# A minibinder against a plasmid-related protein

At one edge of the site on our target, a plasmid-related protein, sat an arginine that met the binder through salt bridges, hydrogen bonding and packing all at once. Nothing here was measured experimentally; structures and binding effects alike were predicted by computation.

Target sequence: MTTEEYMLDRFGPLMSIADLASLLGRSPDGVRVALYSNTDVSRKLNPAMVRVGRRVYFRTLQVSQALSLDTPALQA

Starting 77-residue binder: QSEDEDLEEIGEILIDYWAEGLLSEKGIEDAFPLIAKKFIEDSRDEYEDEEEEEFERRIRRKFRRLRRKVLRELANQ

Computed backbone of the complex, before any changes:
């Protein structure tokens, strides 16, 4: 089972901020603060972000790639 | 943006994910219960005069309808 397959099975195709917190071992509020700061973490995750009204989700496979979770498969 | 518009947008995102080859039709079917759960959890302070159980049933029903619509659209591709 690849890391990407594991993450899709655990979180589905879209992750919430709560899912990111679970993945990162941080509180949801801590992740929210990090996402709205001008940090390398926010810059890595913004390309994965999808806004739906007032909610934000993250494309799970892009999160895996952005955080270097040992999924080296090339997409193009 | 209304609740129904939010769900329509989610459906479009999943169709795009499938069109990019990143998610199978089965993966889309399996995603809906997970997304509904997250949507409900994020909405607890935002539901109106409904009891919590009634709110959850209404949202899950809407996601079942969205799933049917999305799968129909995939079949038309």
């Amino acid at each position: 089972m690849t890391t990407e397959e594991y993450m899709l099975d655990r979180f589905g195709p879209l992750m919430s901020i709560a899912d990111l917190a679970s993945l990162l071992g941080r509180s949801p509020d801590g992740v929210r603060v990090a996402l709205y700061s001008n940090t390398d973490v926010s810059r890595k995750l913004n390309p994965a972000m999808v806004r739906v009204g007032r909610r934000v989700y993250f494309r799970t496979l892009q999160v895996s790639q952005a955080l270097s979770l040992d999924t080296p498969a090339l997409q193009a | 943006q209304s609740e129904d518009e939010d769900l329509e947008e989610i459906g479009e995102i999943l169709i795009d994910y499938w069109a990019e080859g990143l998610l199978s039709e089965k993966g889309i079917e399996d995603a809906f219960p997970l997304i509904a759960k997250k949507f409900i959890e994020d909405s607890r302070d935002e539901y109106e005069d409904e009891e919590e159980e009634e709110f959850e049933r209404r949202i899950r029903r809407k996601f079942r309808r969205l799933r049917r619509k999305v799968l129909r659209e995939l079949a038309n591709q």

That arginine was target R55, surrounded by binder D6, F39, S43 and E46. The binder's first helix lay across target P13, L14, V50 and V52. From its second helix, K38 reached target D19 and the backbone of target F11 and L14. Each variant was made from, and compared with, the best design so far, which we'll call the parent sequence.

1. We began with binder swaps D6→Y and L22→V, and predicted affinity was lower. In the first helix, Y6 traded a salt bridge with target R55 for packing against target L14 and Y57, while V22, in the loop, reached target E4 and L8. The binder also shifted, pulling its E9 and I10 off target V52, which may have outweighed the new packing.

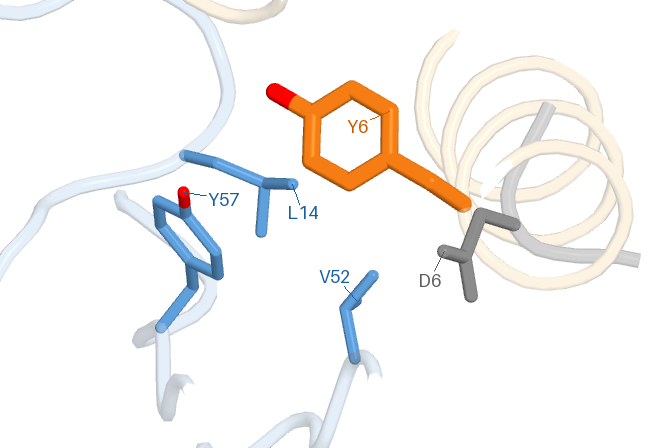
D6→Y beside target L14, V52 and Y57, with the old binder laid onto the new pose, the old side chain gray, the new orange and target residues blue. The close-ups each come from a single predicted structure, whose polar contacts are dashed; the description keeps to bonds found in a majority of the models.

2. With W18→F and D42→E, predicted binding was weaker. Position 18 had no lasting target contact either way. In the second helix, D42 had only grazed the target, whereas E42 formed a salt bridge with target R55 and a hydrogen bond to Y57. Binder K38 lost packing against target D19, but the contacts offered no clear explanation.

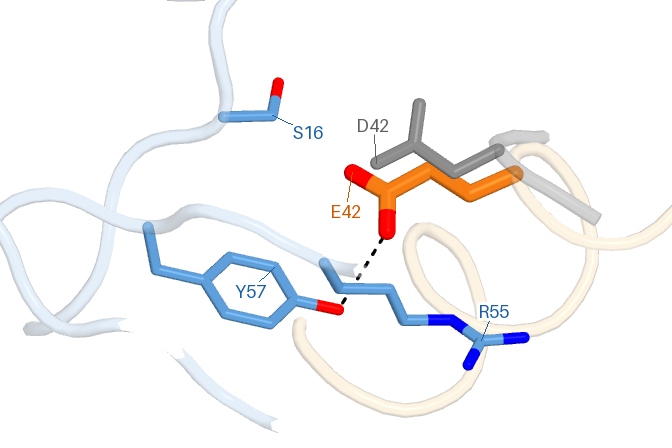
D42→E beside target S16, R55 and Y57.

3. The pair F39→N and D42→W was expected to hurt badly. Binder F39 had rested against target R55, but the variant could not be placed reliably, leaving no new contacts to read. Losing that ring, adding a bulky one nearby, or both, could have been responsible.

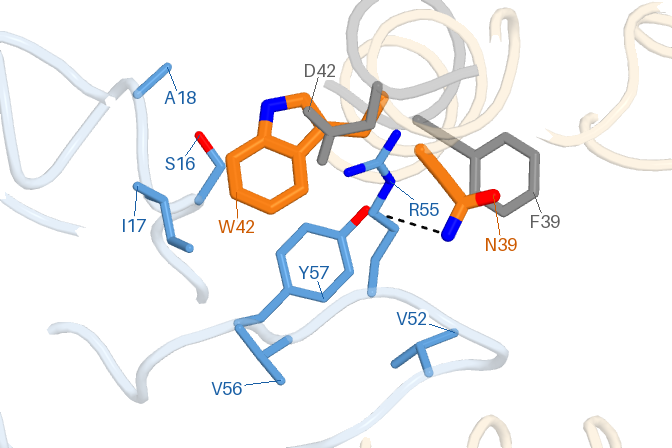
D42→W and F39→N near target S16, V52, R55 and Y57.

4. For I35→L and D42→M, predicted affinity was much higher. Both positions had only brushed the target. Now L35 settled against target P13 and L14, and M42 against target S16, R55 and Y57, while binder I10 and K38 also reached that tyrosine. Closer nonpolar packing probably helped, and both swaps entered the parent sequence.

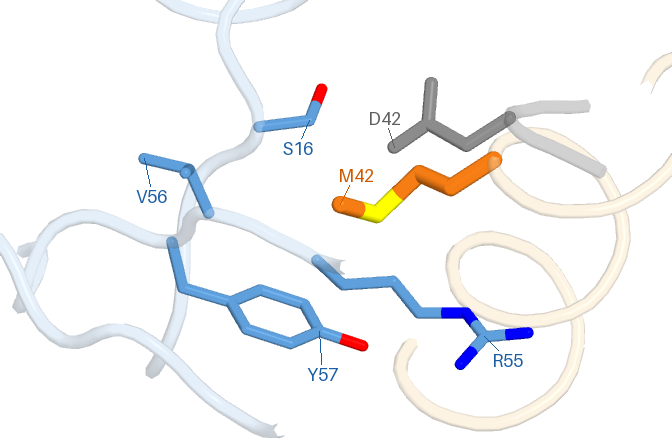
D42→M beside target S16, R55, V56 and Y57.

5. Next came Y17→Q and L22→A, and predicted binding was stronger. Binder Y17 had hydrogen-bonded to the backbone of target P13 and T60, and L22 had leaned on target L61. Their smaller replacements hardly touched the target, so the contacts did not explain the gain. Both were carried forward.

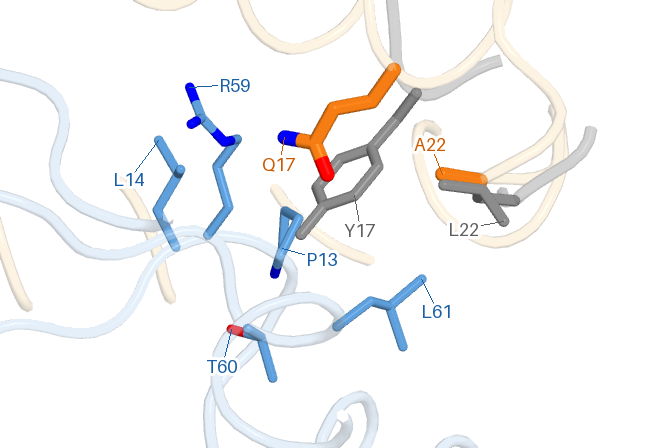
Y17→Q and L22→A near target P13, R59, T60 and L61.

6. Predicted affinity with Q17→Y and K38→R was much lower. The tyrosine regained its backbone hydrogen bonds. R38 kept the salt bridge to target D19 but lost lysine's bonds to the backbone of target F11 and L14. That spot may have suited a compact ammonium better than a broad guanidinium, though the tyrosine could have shared the blame.

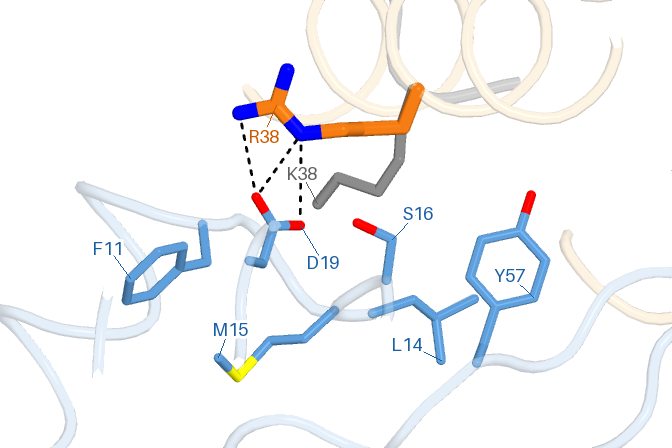
K38→R beside target F11, L14, S16 and D19.

7. Together, E9→D, E20→N and M42→Q left predicted binding about the same. Binder D9 still touched target V52, and position 20 stayed off the interface. Q42 packed against target R55 and Y57 and hydrogen-bonded to the latter, perhaps offsetting packing lost by binder I10 and K38. The parent sequence stood.

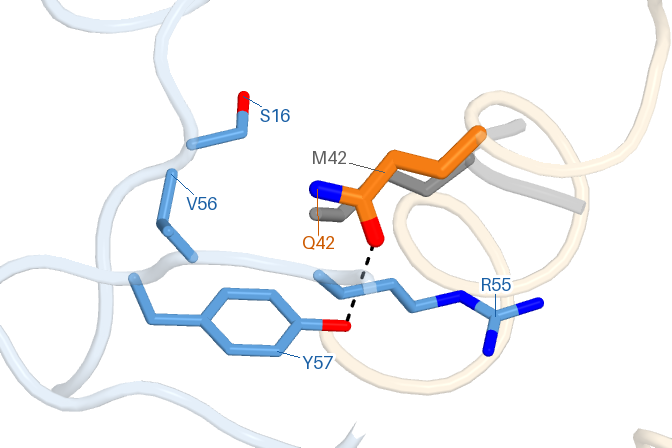
M42→Q beside target S16, R55 and Y57.

8. The swaps L34→R and S43→V made predicted binding much weaker. Binder L34 had covered target F11, whereas arginine bonded to the backbone of target L8 and D9. V43 touched target R55 but lacked serine's hydrogen-bonding hydroxyl. Either loss, the nonpolar contact or the polar one, might have mattered.

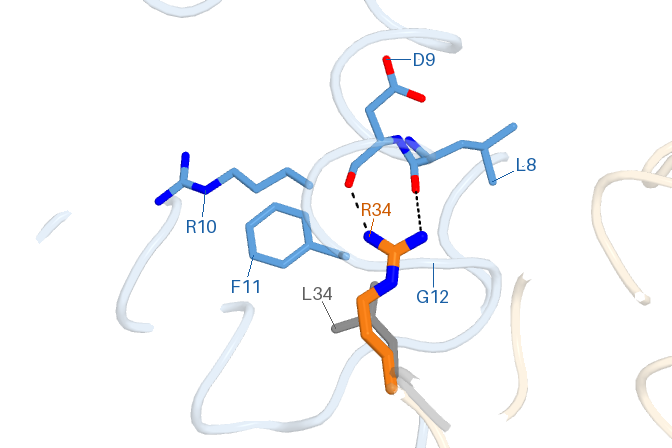
L34→R near target L8, D9 and F11.

9. With D6→W and F39→D, predicted affinity was far lower. W6 stayed against target V52 but gave up the salt bridge to target R55, while D39 replaced aromatic packing on that arginine with a salt bridge. Possibly the flat arginine group was better served by a ring at position 39, though neither swap was tested alone.

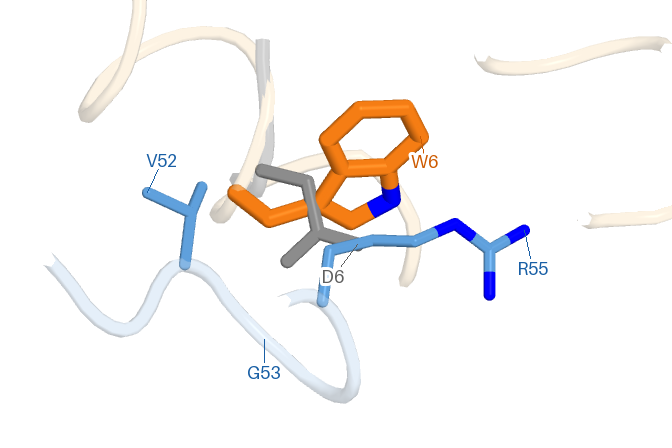
D6→W beside target V52, G53 and R55.

10. Combining M42→D with E51→D was expected to hurt. Position 51, in the third helix, lay away from the interface, making position 42 the likelier cause. The short aspartate touched target R55 but lost methionine's packing on target S16 and Y57, and binder I10 and K38 also let go of that tyrosine.

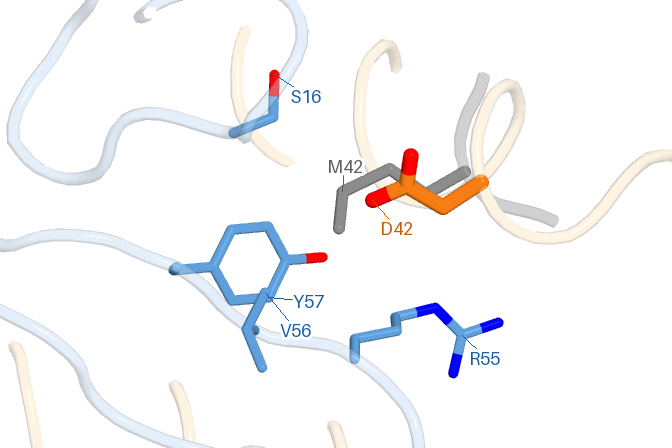
M42→D beside target S16, R55 and Y57.

11. For D6→S, G27→V and E56→R, predicted affinity was higher. V27 put a nonpolar side chain against target L8, where glycine had offered none, and binder L23 reached target L61. That packing may have outweighed the salt bridge to target R55 that S6 gave up. Position 56 made no steady contact. All three swaps joined the parent sequence.

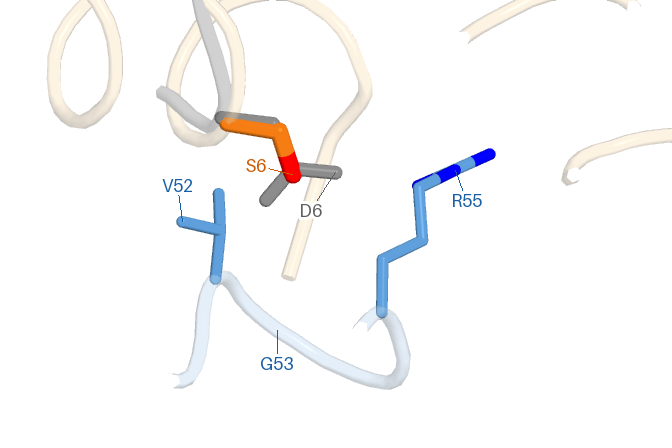
D6→S beside target V52, G53 and R55.

12. Predicted binding with I13→E, M42→E and D45→G was far weaker. E13 gained a salt bridge to target R59, and E42 a hydrogen bond to target Y57. But G45 lost the salt bridge to target R54, and binder L23 and V27 came off target L61 and L8. A charge beside nonpolar target V50, or a helix loosened by glycine, may also have been costly.

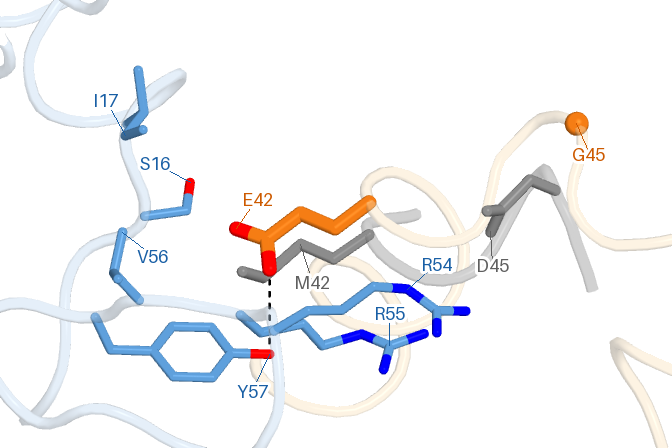
M42→E and D45→G near target R54, R55 and Y57.

13. The variant with F39→W and M42→E showed little change in predicted affinity. W39 kept a ring against target R55, while E42 paired with that arginine and hydrogen-bonded to target Y57. Packing elsewhere was both gained and lost. Glutamate at 42 therefore seemed tolerable, pointing to the other swaps in the previous variant. Neither change was kept.

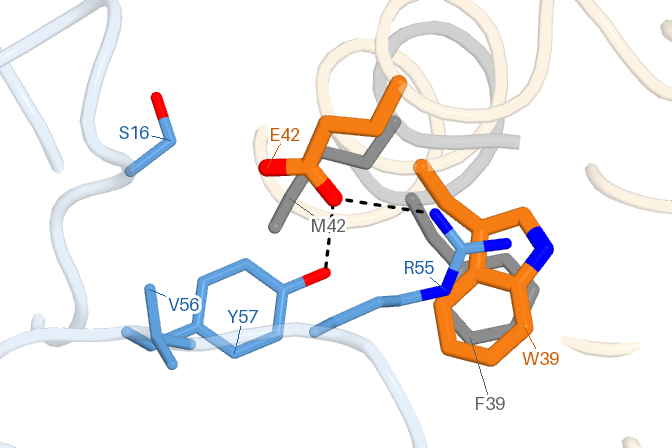
M42→E and F39→W beside target S16, R55 and Y57.

14. Taken together, V27→F, K38→F and E46→D were expected to hurt severely, and no dependable placement emerged. In the parent sequence, V27 had touched target L8, and E46 had paired with target R54 and R55. Phenylalanine could supply neither K38's backbone hydrogen bonds nor its salt bridge to target D19, a plausible cause that this variant did not isolate.

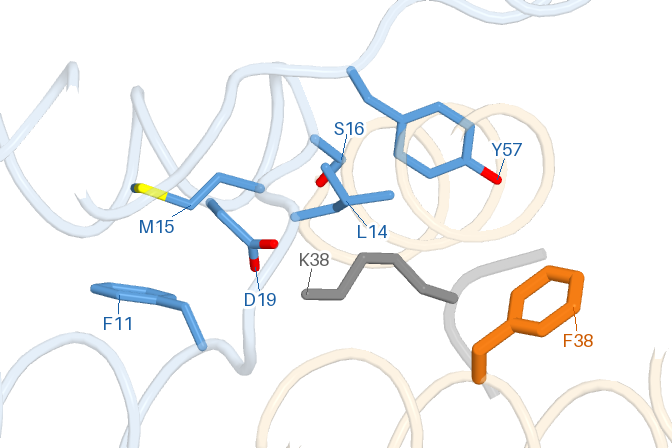
K38→F near target F11, L14 and D19, with the variant laid onto the earlier design's pose.

15. After L34→K and K62→A, predicted binding was essentially unchanged. K34 still lay against target F11, presumably using its hydrocarbon stem as arginine had not, and position 62 remained clear of the target. The parent sequence was retained.

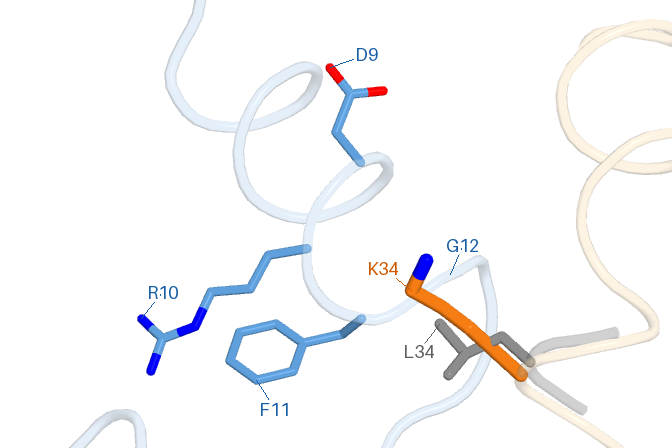
L34→K near target D9, R10 and F11.

16. With I10→V and D45→Q, predicted affinity was much lower. The shorter V10 held target V52 but no longer reached Y57. Neutral Q45 lost the salt bridge to target R54, binder E46 lost its bridge to target R55, and binder V27 left target L8. Both poorer packing and reduced charge pairing could have contributed.

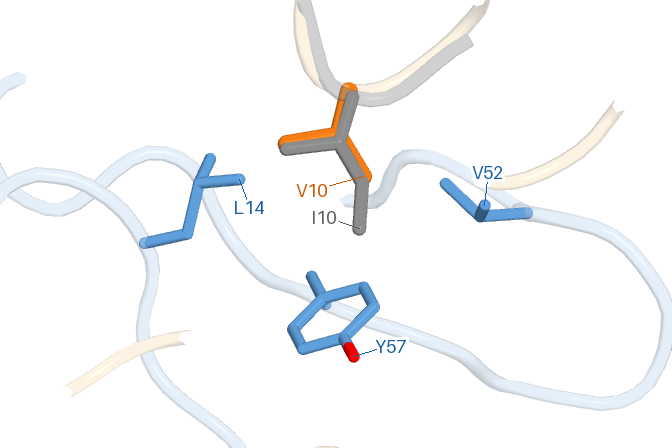
I10→V beside target L14, V52 and Y57.

The best design overall was variant 11, carrying D6→S, Y17→Q, L22→A, G27→V, I35→L, D42→M and E56→R. Its predicted binding was far stronger than the starting binder's, and its interface was modelled with confidence.

Final sequence: QSEDESLEEIGEILIDQWAEGALSEKVIEDAFPLLAKKFIEMSRDEYEDEEEEEFRRRIRRKFRRLRRKVLRELANQ

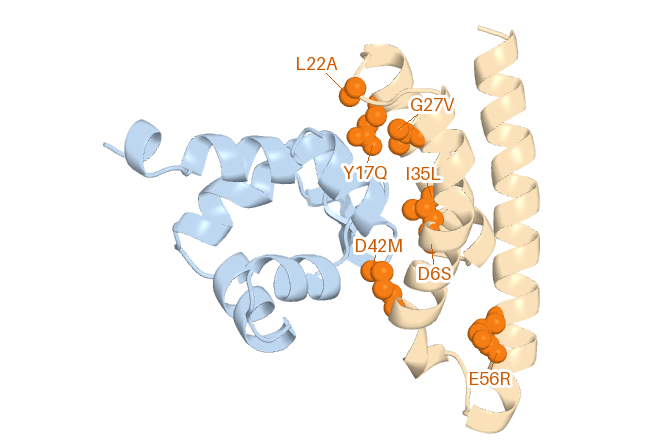
The whole final complex, with the target pale blue, the binder pale orange and side chains that differ from the start as orange spheres.

So what did this target want? With the caution that swaps always came in groups, the predictions favored a nonpolar face: binder I10 and I13 over target V52, Y57 and V50, and binder L23, V27 and L35 over target L61, L8, P13 and L14. They favored leucine or lysine at 34 against target F11, and lysine at 38 for target D19 and the nearby backbone.

Around target R55, R54 and Y57, they favored an aromatic ring at binder position 39, serine at 43, acids at 45 and 46, and a long, flexible side chain at 42, where methionine served and glutamine or glutamate could be tolerated. They argued against bulky rings at 6, shortening 10, a charge at 13, aspartate at 42, replacing K38 and removing the acid at 45. Extra contacts alone did not guarantee higher predicted affinity, and at 17 and 22 the smaller pair was preferred.